The binder covers a largely hydrophobic surface of strands, loops and a short helix on the MD-2-related lipid-recognition domain-containing protein of Unionidae mussels. It is a 66-residue minibinder that lays two helices on this surface and pairs a strand with one of the target's. Every structure and effect described here comes from computation, and none has been verified by measurement.

Target: MYLKLSHLCWVIYLVTLSDAMTLGDQIKEAFAEFVLDTESFLQLDEHGKVVNCGPSNMSLTWTPKTINSKGTLTIDGYAQFPAEFQTGTILMDVKYKIFHRTMKFQVTCSMMQTYGIPVQCPVKQGQTVKGQFTIKDLSALSSIHGSIEVKILLYNNSGTQLFCGIVIADVN

Starting binder: SKYRAKGLVPLLIKFLKQALKEVEEAGDDDEEDAMWKEFLSPFIALLENGGPEVIIEVFNPDDEDN

A model of the two together, with the target as the first chain:
Amino acid sequence: MYLKLSHLCWVIYLVTLSDAMTLGDQIKEAFAEFVLDTESFLQLDEHGKVVNCGPSNMSLTWTPKTINSKGTLTIDGYAQFPAEFQTGTILMDVKYKIFHRTMKFQVTCSMMQTYGIPVQCPVKQGQTVKGQFTIKDLSALSSIHGSIEVKILLYNNSGTQLFCGIVIADVN
Amino acid sequence: SKYRAKGLVPLLIKFLKQALKEVEEAGDDDEEDAMWKEFLSPFIALLENGGPEVIIEVFNPDDEDN
């Protein structure tokens, strides 16, 4: 059966109009999903992330990856406690430019409560804490430039390592 | 159970000021100690000048990993 060119054009037009609307909606949805996935991936690719140097379940990220004193900073984190925490010690090893300093702080669960952190004391094994810090004005950091490396460990009073994290942050 | 944990900012300031005090009490006036003071002071100022907005969420031990 032979179709005239005009009939073929009408069939193609109707198919493409119907499929183009459906295809156009699919392309728009794919673009929207691609834009959302790209923004999600750009946030993941364009964010800093702590290196988890211990066996515990924890994560910390910050956006943007390169911190700028003229911009903003958002920090997201969570930590699931692998053991009880009533008292403990933070060990910090900070490197900036050619300088290196180790610091040690005593920390307690009751100290967290006193400053309004909503934990029960002792913090139970398995308990998860999530936090978000949003800093809208970084201008105080205008004198800080380059790479900052911080290793942070938390031990409880039984000597159990609760968390180990390495932060490498670039400040512009 | 989400909380605005504004008290976390004073805790961070306390720790940073403790670190700064330890440098001052070391009694060294060498170039390294001066640089650590110059490093820490901007972060203390950052927290004191309107500080971060902080939201903390605490989950019970019975919850699955979240």

Below, residues numbered up to 66 are the binder's, and higher numbers are the target's. Each mutant is built from, and compared with, the incumbent, the best design so far.

## Mutant 1

What do G7→M, L11→T, F43→I and I55→Y do to the starting design?

Prediction: They are strongly deleterious, leaving no reliable pose. G7 and I55 make backbone hydrogen bonds with Y115 and Q132, while L11 rests on Y115 and F43 on L141 and I144. Shrinking those last two side chains may weaken the packing.

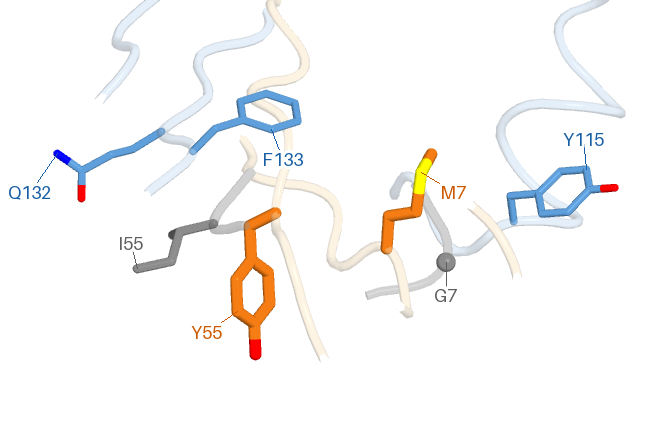
I55→Y and G7→M near Y115, Q132 and F133, overlaid on the incumbent's pose, with old side chains gray, new ones orange and target residues blue. In every panel, a dashed line is a polar contact in that particular model; the text follows the consensus of the predictions, so the two can differ.

## Mutant 2

How do G7→A, E32→Q, P42→T and I55→V fare?

Prediction: The mutant comes out far behind and cannot be placed confidently. E32 lies against F99, and P42 against L141 and I144. These contacts do not explain why such modest swaps cost so much.

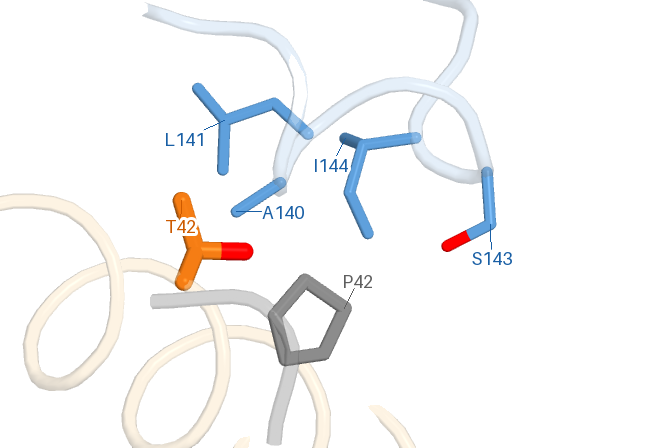
P42→T overlaid on the incumbent's pose, near L141 and I144.

## Mutant 3

What follows from Y3→D, E53→H, V54→N and V58→I?

Prediction: The set is computed to be very unfavorable, with no dependable pose. Y3 and V58 cover P118, E53 pairs with T134, and V54 touches F133. Polar residues at 3 and 54 probably suit those nonpolar partners poorly.

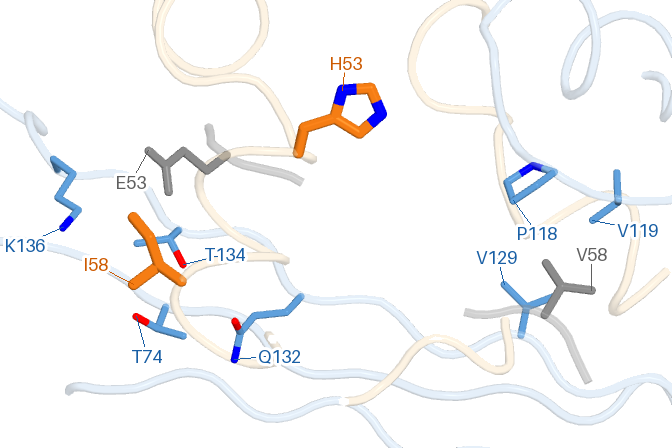
V58→I and E53→H overlaid on the incumbent's pose, near P118, V119 and T134.

## Mutant 4

What about Y3→F, L11→A and K14→R in the first strand and helix?

Prediction: The mutant comes out behind, its placement uncertain. Y3 meets P118, and K14 grazes M111 and Y115. The likeliest cost is trimming L11, since alanine offers Y115 little surface.

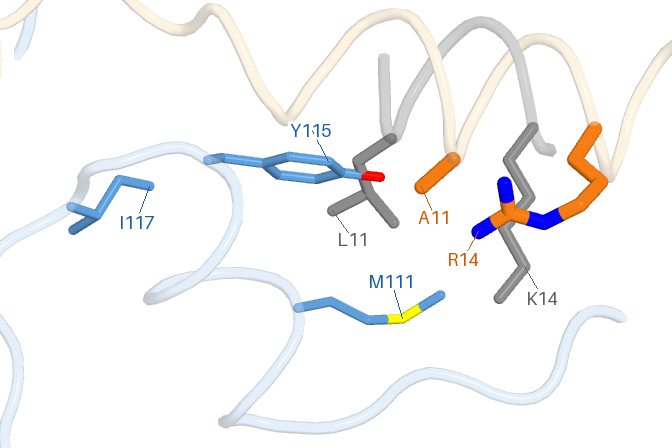
L11→A and K14→R beside M111, Y115 and I117.

## Mutant 5

How do W36→F, S41→R and P52→V compare?

Prediction: They are strongly beneficial, and this mutant becomes the incumbent. In the second helix, F36 keeps tryptophan's contacts with F99 and R101 but trades V94 and H100 for M103. Nearby, M35 gains I98, F39 gains F99 and F43 gains I148, suggesting that the smaller ring lets the helix settle. V52 retains I135 but leaves F133, and position 41 has no steady partner before or after. No swap can be credited alone.

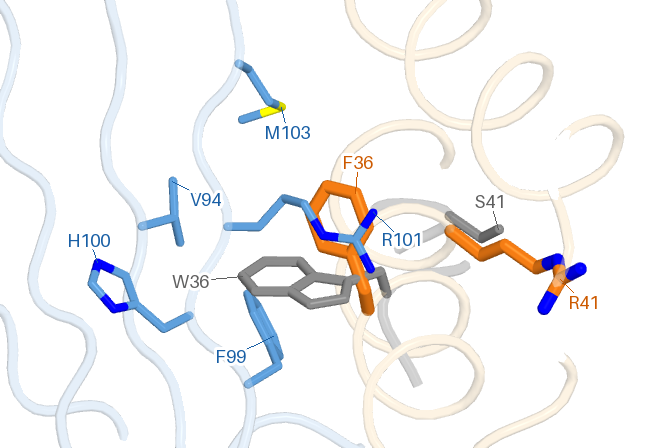
W36→F and S41→R, with V94, F99, R101 and M103.

## Mutant 6

What is the effect of L8→V, V23→A and F39→Y?

Prediction: It is computed to be highly unfavorable, and no clear pose emerges. L8 touches F133, V23 brushes R101, and F39 sits among V94, Y96, F99 and I148. Tyrosine may bury an unpaired hydroxyl there.

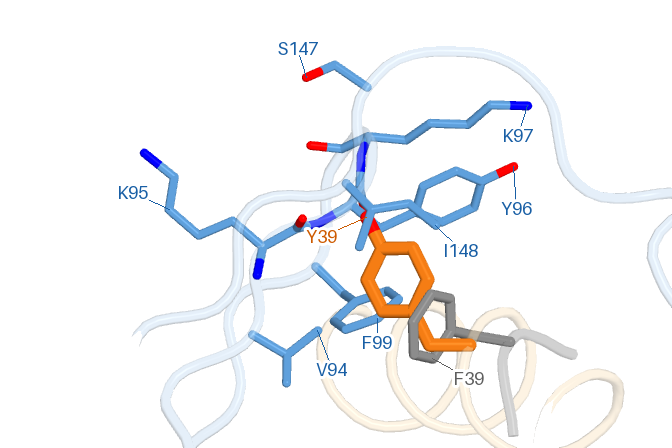
F39→Y overlaid on the incumbent's pose, near V94, Y96, F99 and I148.

## Mutant 7

What happens with F36→Y and F43→R?

Prediction: The pair comes out far behind, without a trustworthy pose. Tyrosine adds a hydroxyl where F36 meets F99, R101 and M103. Arginine brings charge to F43's place among L141, I144 and I148, probably the greater cost.

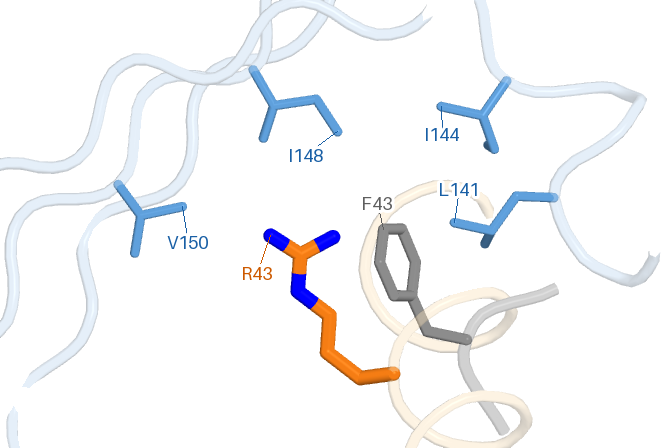
F43→R overlaid on the incumbent's pose, near L141, I144 and I148.

## Mutant 8

Where do L11→M, L40→V, F43→W and P61→S lead?

Prediction: They are severely deleterious, and the docking becomes uncertain. L11 contacts Y115, L40 skims M103, and P61 meets G126. Tryptophan is hydrophobic but may be too bulky for F43's niche.

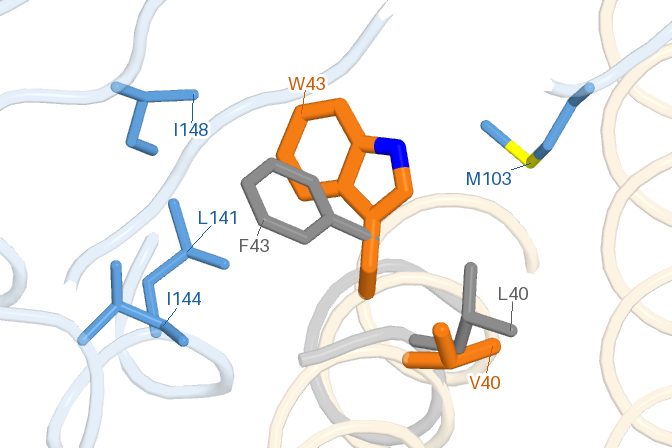
F43→W and L40→V overlaid on the incumbent's pose, near M103, L141 and I144.

## Mutant 9

How does the second helix respond to E32→D and P42→Y?

Prediction: The mutant falls far behind, with no convincing placement. E32 lies on F99 and hydrogen-bonds to the H100 backbone, which shorter aspartate may not reach. Tyrosine could also crowd I144, proline's partner.

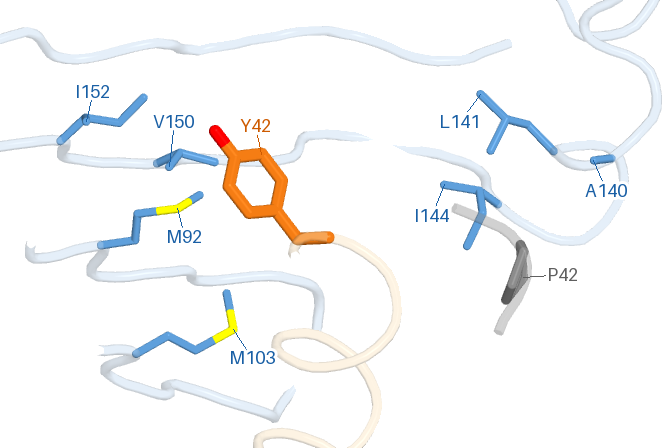
P42→Y overlaid on the incumbent's pose, near L141 and I144.

## Mutant 10

What comes of A19→D, E32→T and L40→M?

Prediction: The combination is computed to be unfavorable. D19 gains a salt bridge with R101, and M40 packs more fully on M103. However, T32 gives up F99 and the H100 hydrogen bond, while D33 loses R101, M35 loses I98 and F36 loses M103. These losses apparently outweigh the gains.

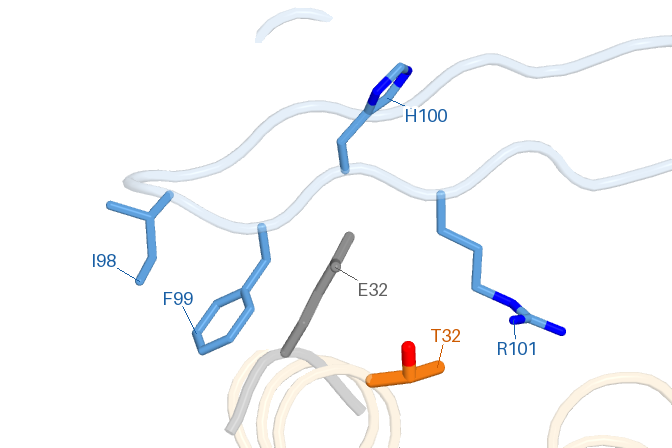
E32→T beside I98, F99, H100 and R101.

## Mutant 11

How do F36→E, F43→Y, E57→V and P61→D perform?

Prediction: They are strongly deleterious, yielding no reliable pose. E57 pairs with K130 through its backbone, and P61 touches G126. The likelier trouble is added polarity where F36 meets F99 and M103, and where F43 meets L141 and I148.

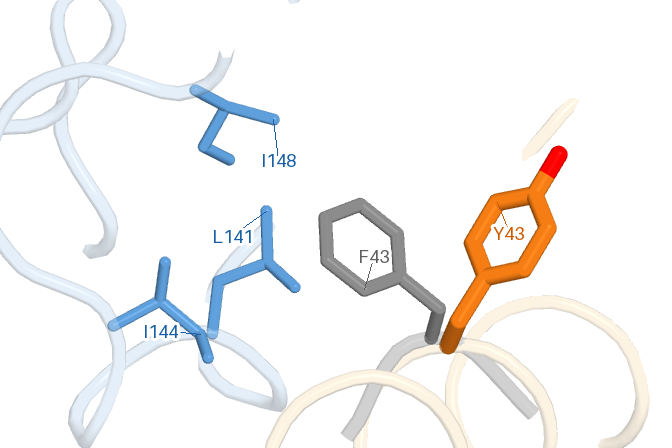
F43→Y overlaid on the incumbent's pose, near L141, I144 and I148.

## Mutant 12

What changes with V23→E, P42→S, I56→L and E57→D?

Prediction: The mutant comes out ahead and takes over as incumbent. Where valine only brushed R101, E23 forms a salt bridge, a plausible source of the gain. S42, L56 and D57 preserve contacts with I144, I117 and the K130 backbone, respectively. Elsewhere, F15 gains M111 and M35 gains Y96, though F43 leaves I144 and V58 leaves V119.

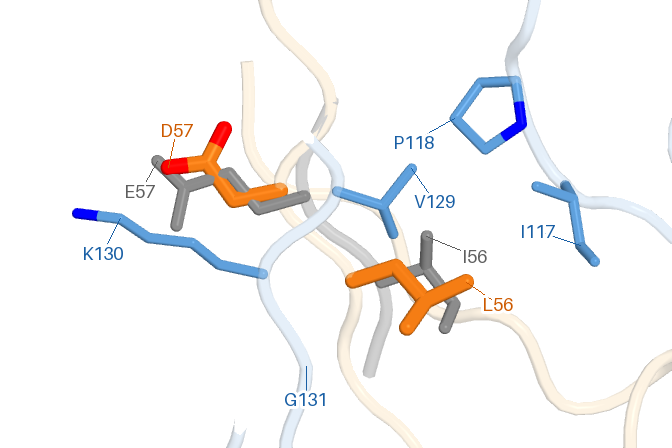
I56→L and E57→D beside I117, P118 and K130.

## Mutant 13

What results from F15→L, F36→W, E53→T and L56→E?

Prediction: The set is computed to be very unfavorable. L15 keeps F105 but loses V107 and M111, E56 abandons I117, and the restored W36 trades F99 for V94. T53 still pairs with T134. L8 and L12 also leave F133, so eroded hydrophobic packing is the likely cause.

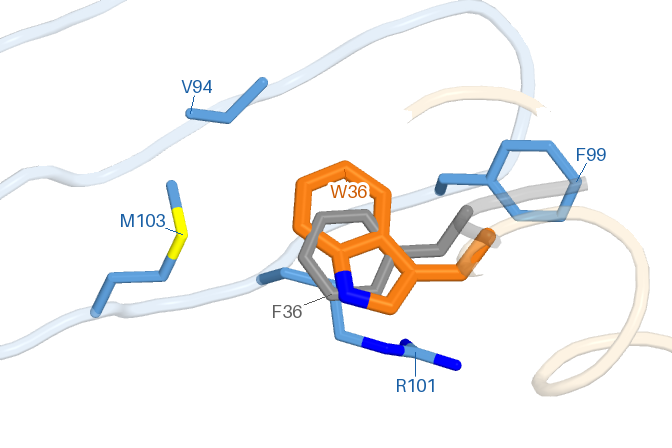
F36→W beside V94, F99, R101 and M103.

## Mutant 14

How do E23→Y, F43→L and E53→I measure up?

Prediction: They are roughly neutral, so the incumbent stays. Y23 replaces the R101 salt bridge with packing and a hydrogen bond to the T102 backbone, while D30 picks up a bridge to R101. I53 keeps its T134 pairing and adds K136, but L43 loses I148 and only grazes L141. Gains and losses may cancel.

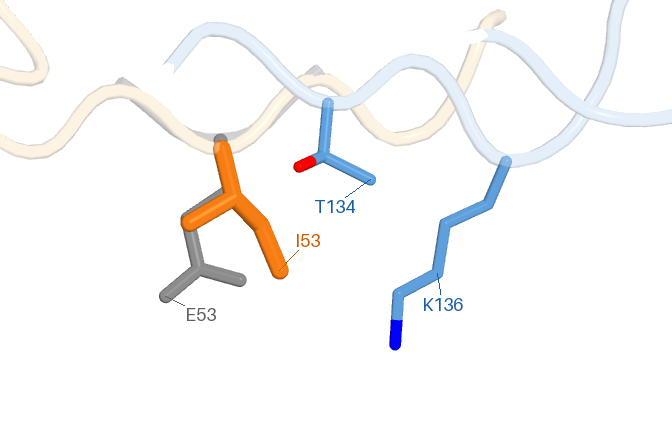
E53→I beside T134 and K136.

## Mutant 15

What do Y3→I, L46→K and D57→Q bring?

Prediction: The mutant lands far behind, its pose unresolved. Y3 covers P118, and D57 pairs with K130. L46 nestles among I135, L138, A140 and L141, where lysine's charge is probably costly.

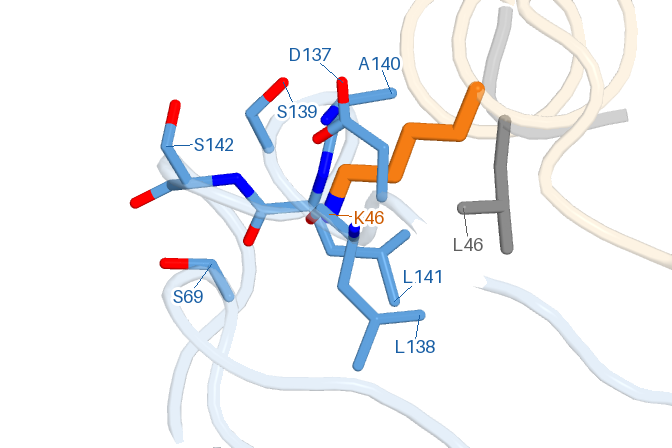
L46→K overlaid on the incumbent's pose, near L138, A140 and L141.

## Mutant 16

What is expected of L12→Y, D33→R and F36→L?

Prediction: They are highly deleterious, with no credible pose. Arginine replaces D33's attraction to R101 with likely repulsion, leucine removes the ring lying on F99, and tyrosine may crowd L12's partner, F133.

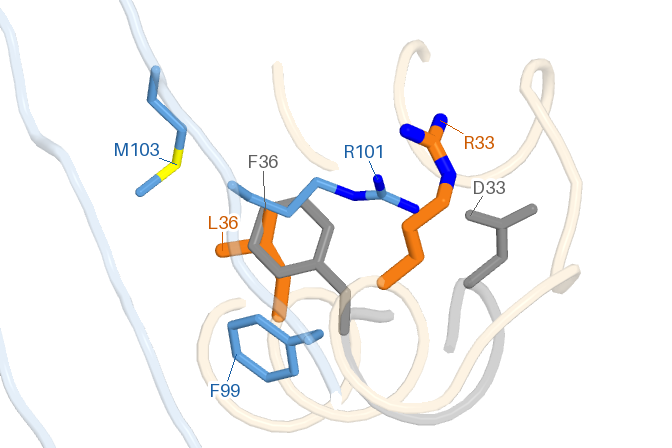
F36→L and D33→R overlaid on the incumbent's pose, near F99, R101 and M103.

## Mutant 17

What about P10→D with D33→S?

Prediction: The pair is computed to be favorable and is carried forward. D10 touches Y115 as proline did, S33 gives up the salt bridge to R101, and F59 regains a backbone hydrogen bond to Q127. The contacts do not clearly explain the gain, though E23 and E32 both bridge to R101, perhaps making D33 dispensable.

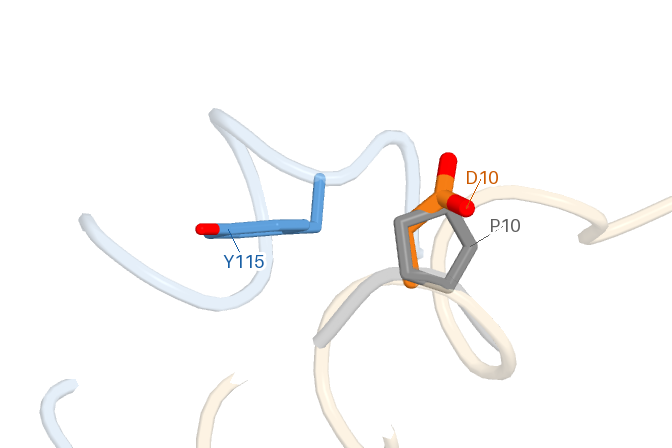
P10→D beside Y115.

## Mutant 18

How do L11→M, E32→L, F43→S and L46→W turn out?

Prediction: The mutant comes out far behind and lacks a dependable pose. L11 lies on M111 and Y115. Leucine cannot make E32's polar bonds to H100 and R101, serine offers L141 and I148 little surface, and tryptophan may overfill L46's site.

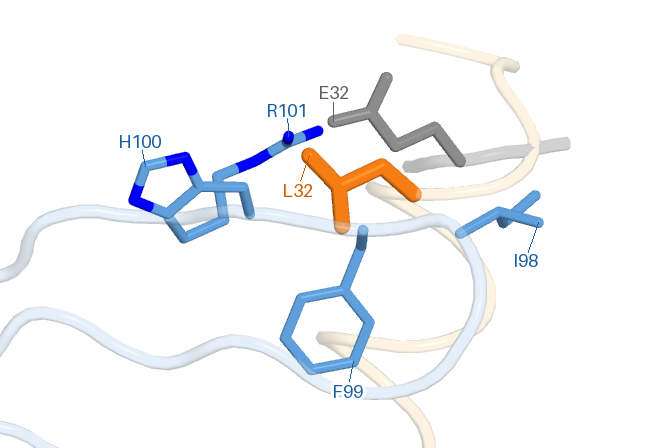
E32→L overlaid on the incumbent's pose, near F99, H100 and R101.

## What the target wants

The best design is mutant 17, which also carries the swaps of mutants 5 and 12. It comes out far ahead of the start, with a confidently modelled interface.

Final binder: SKYRAKGLVDLLIKFLKQALKEEEEAGDDDEESAMFKEFLRSFIALLENGGVEVILDVFNPDDEDN

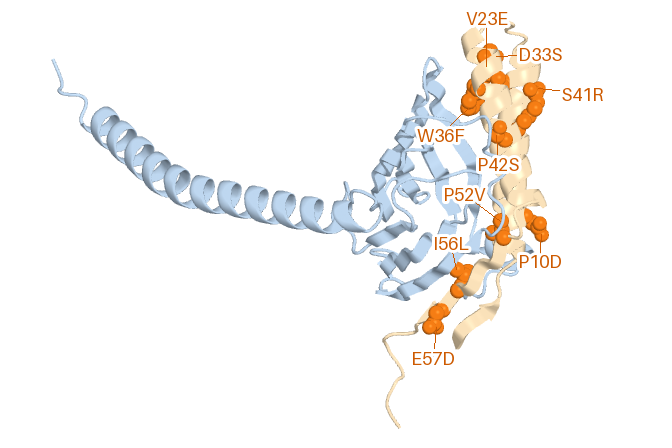
The final complex, with the target pale blue, the binder pale orange and side chains that differ from the start as orange spheres.

The predictions favor hydrophobic side chains on both helices: L8 and L12 against F133, L11 against Y115, F15 against F105 and V107, F36 and F39 around F99, and F43 and L46 around L141. They favor acidic residues near R101, especially E32, whose length also reaches the H100 backbone. The strand from 53 to 59 pairs with the target through its backbone and tolerates some side-chain changes, but appears to need a nonpolar residue at 56, facing I117.

Since swaps came in groups, single-position preferences remain inferences. The predictions disfavor charge at 36, 43, 46 and 56, tyrosine or tryptophan at 36 and 43, large residues at 42, and shorter side chains at 11, 15 and 32.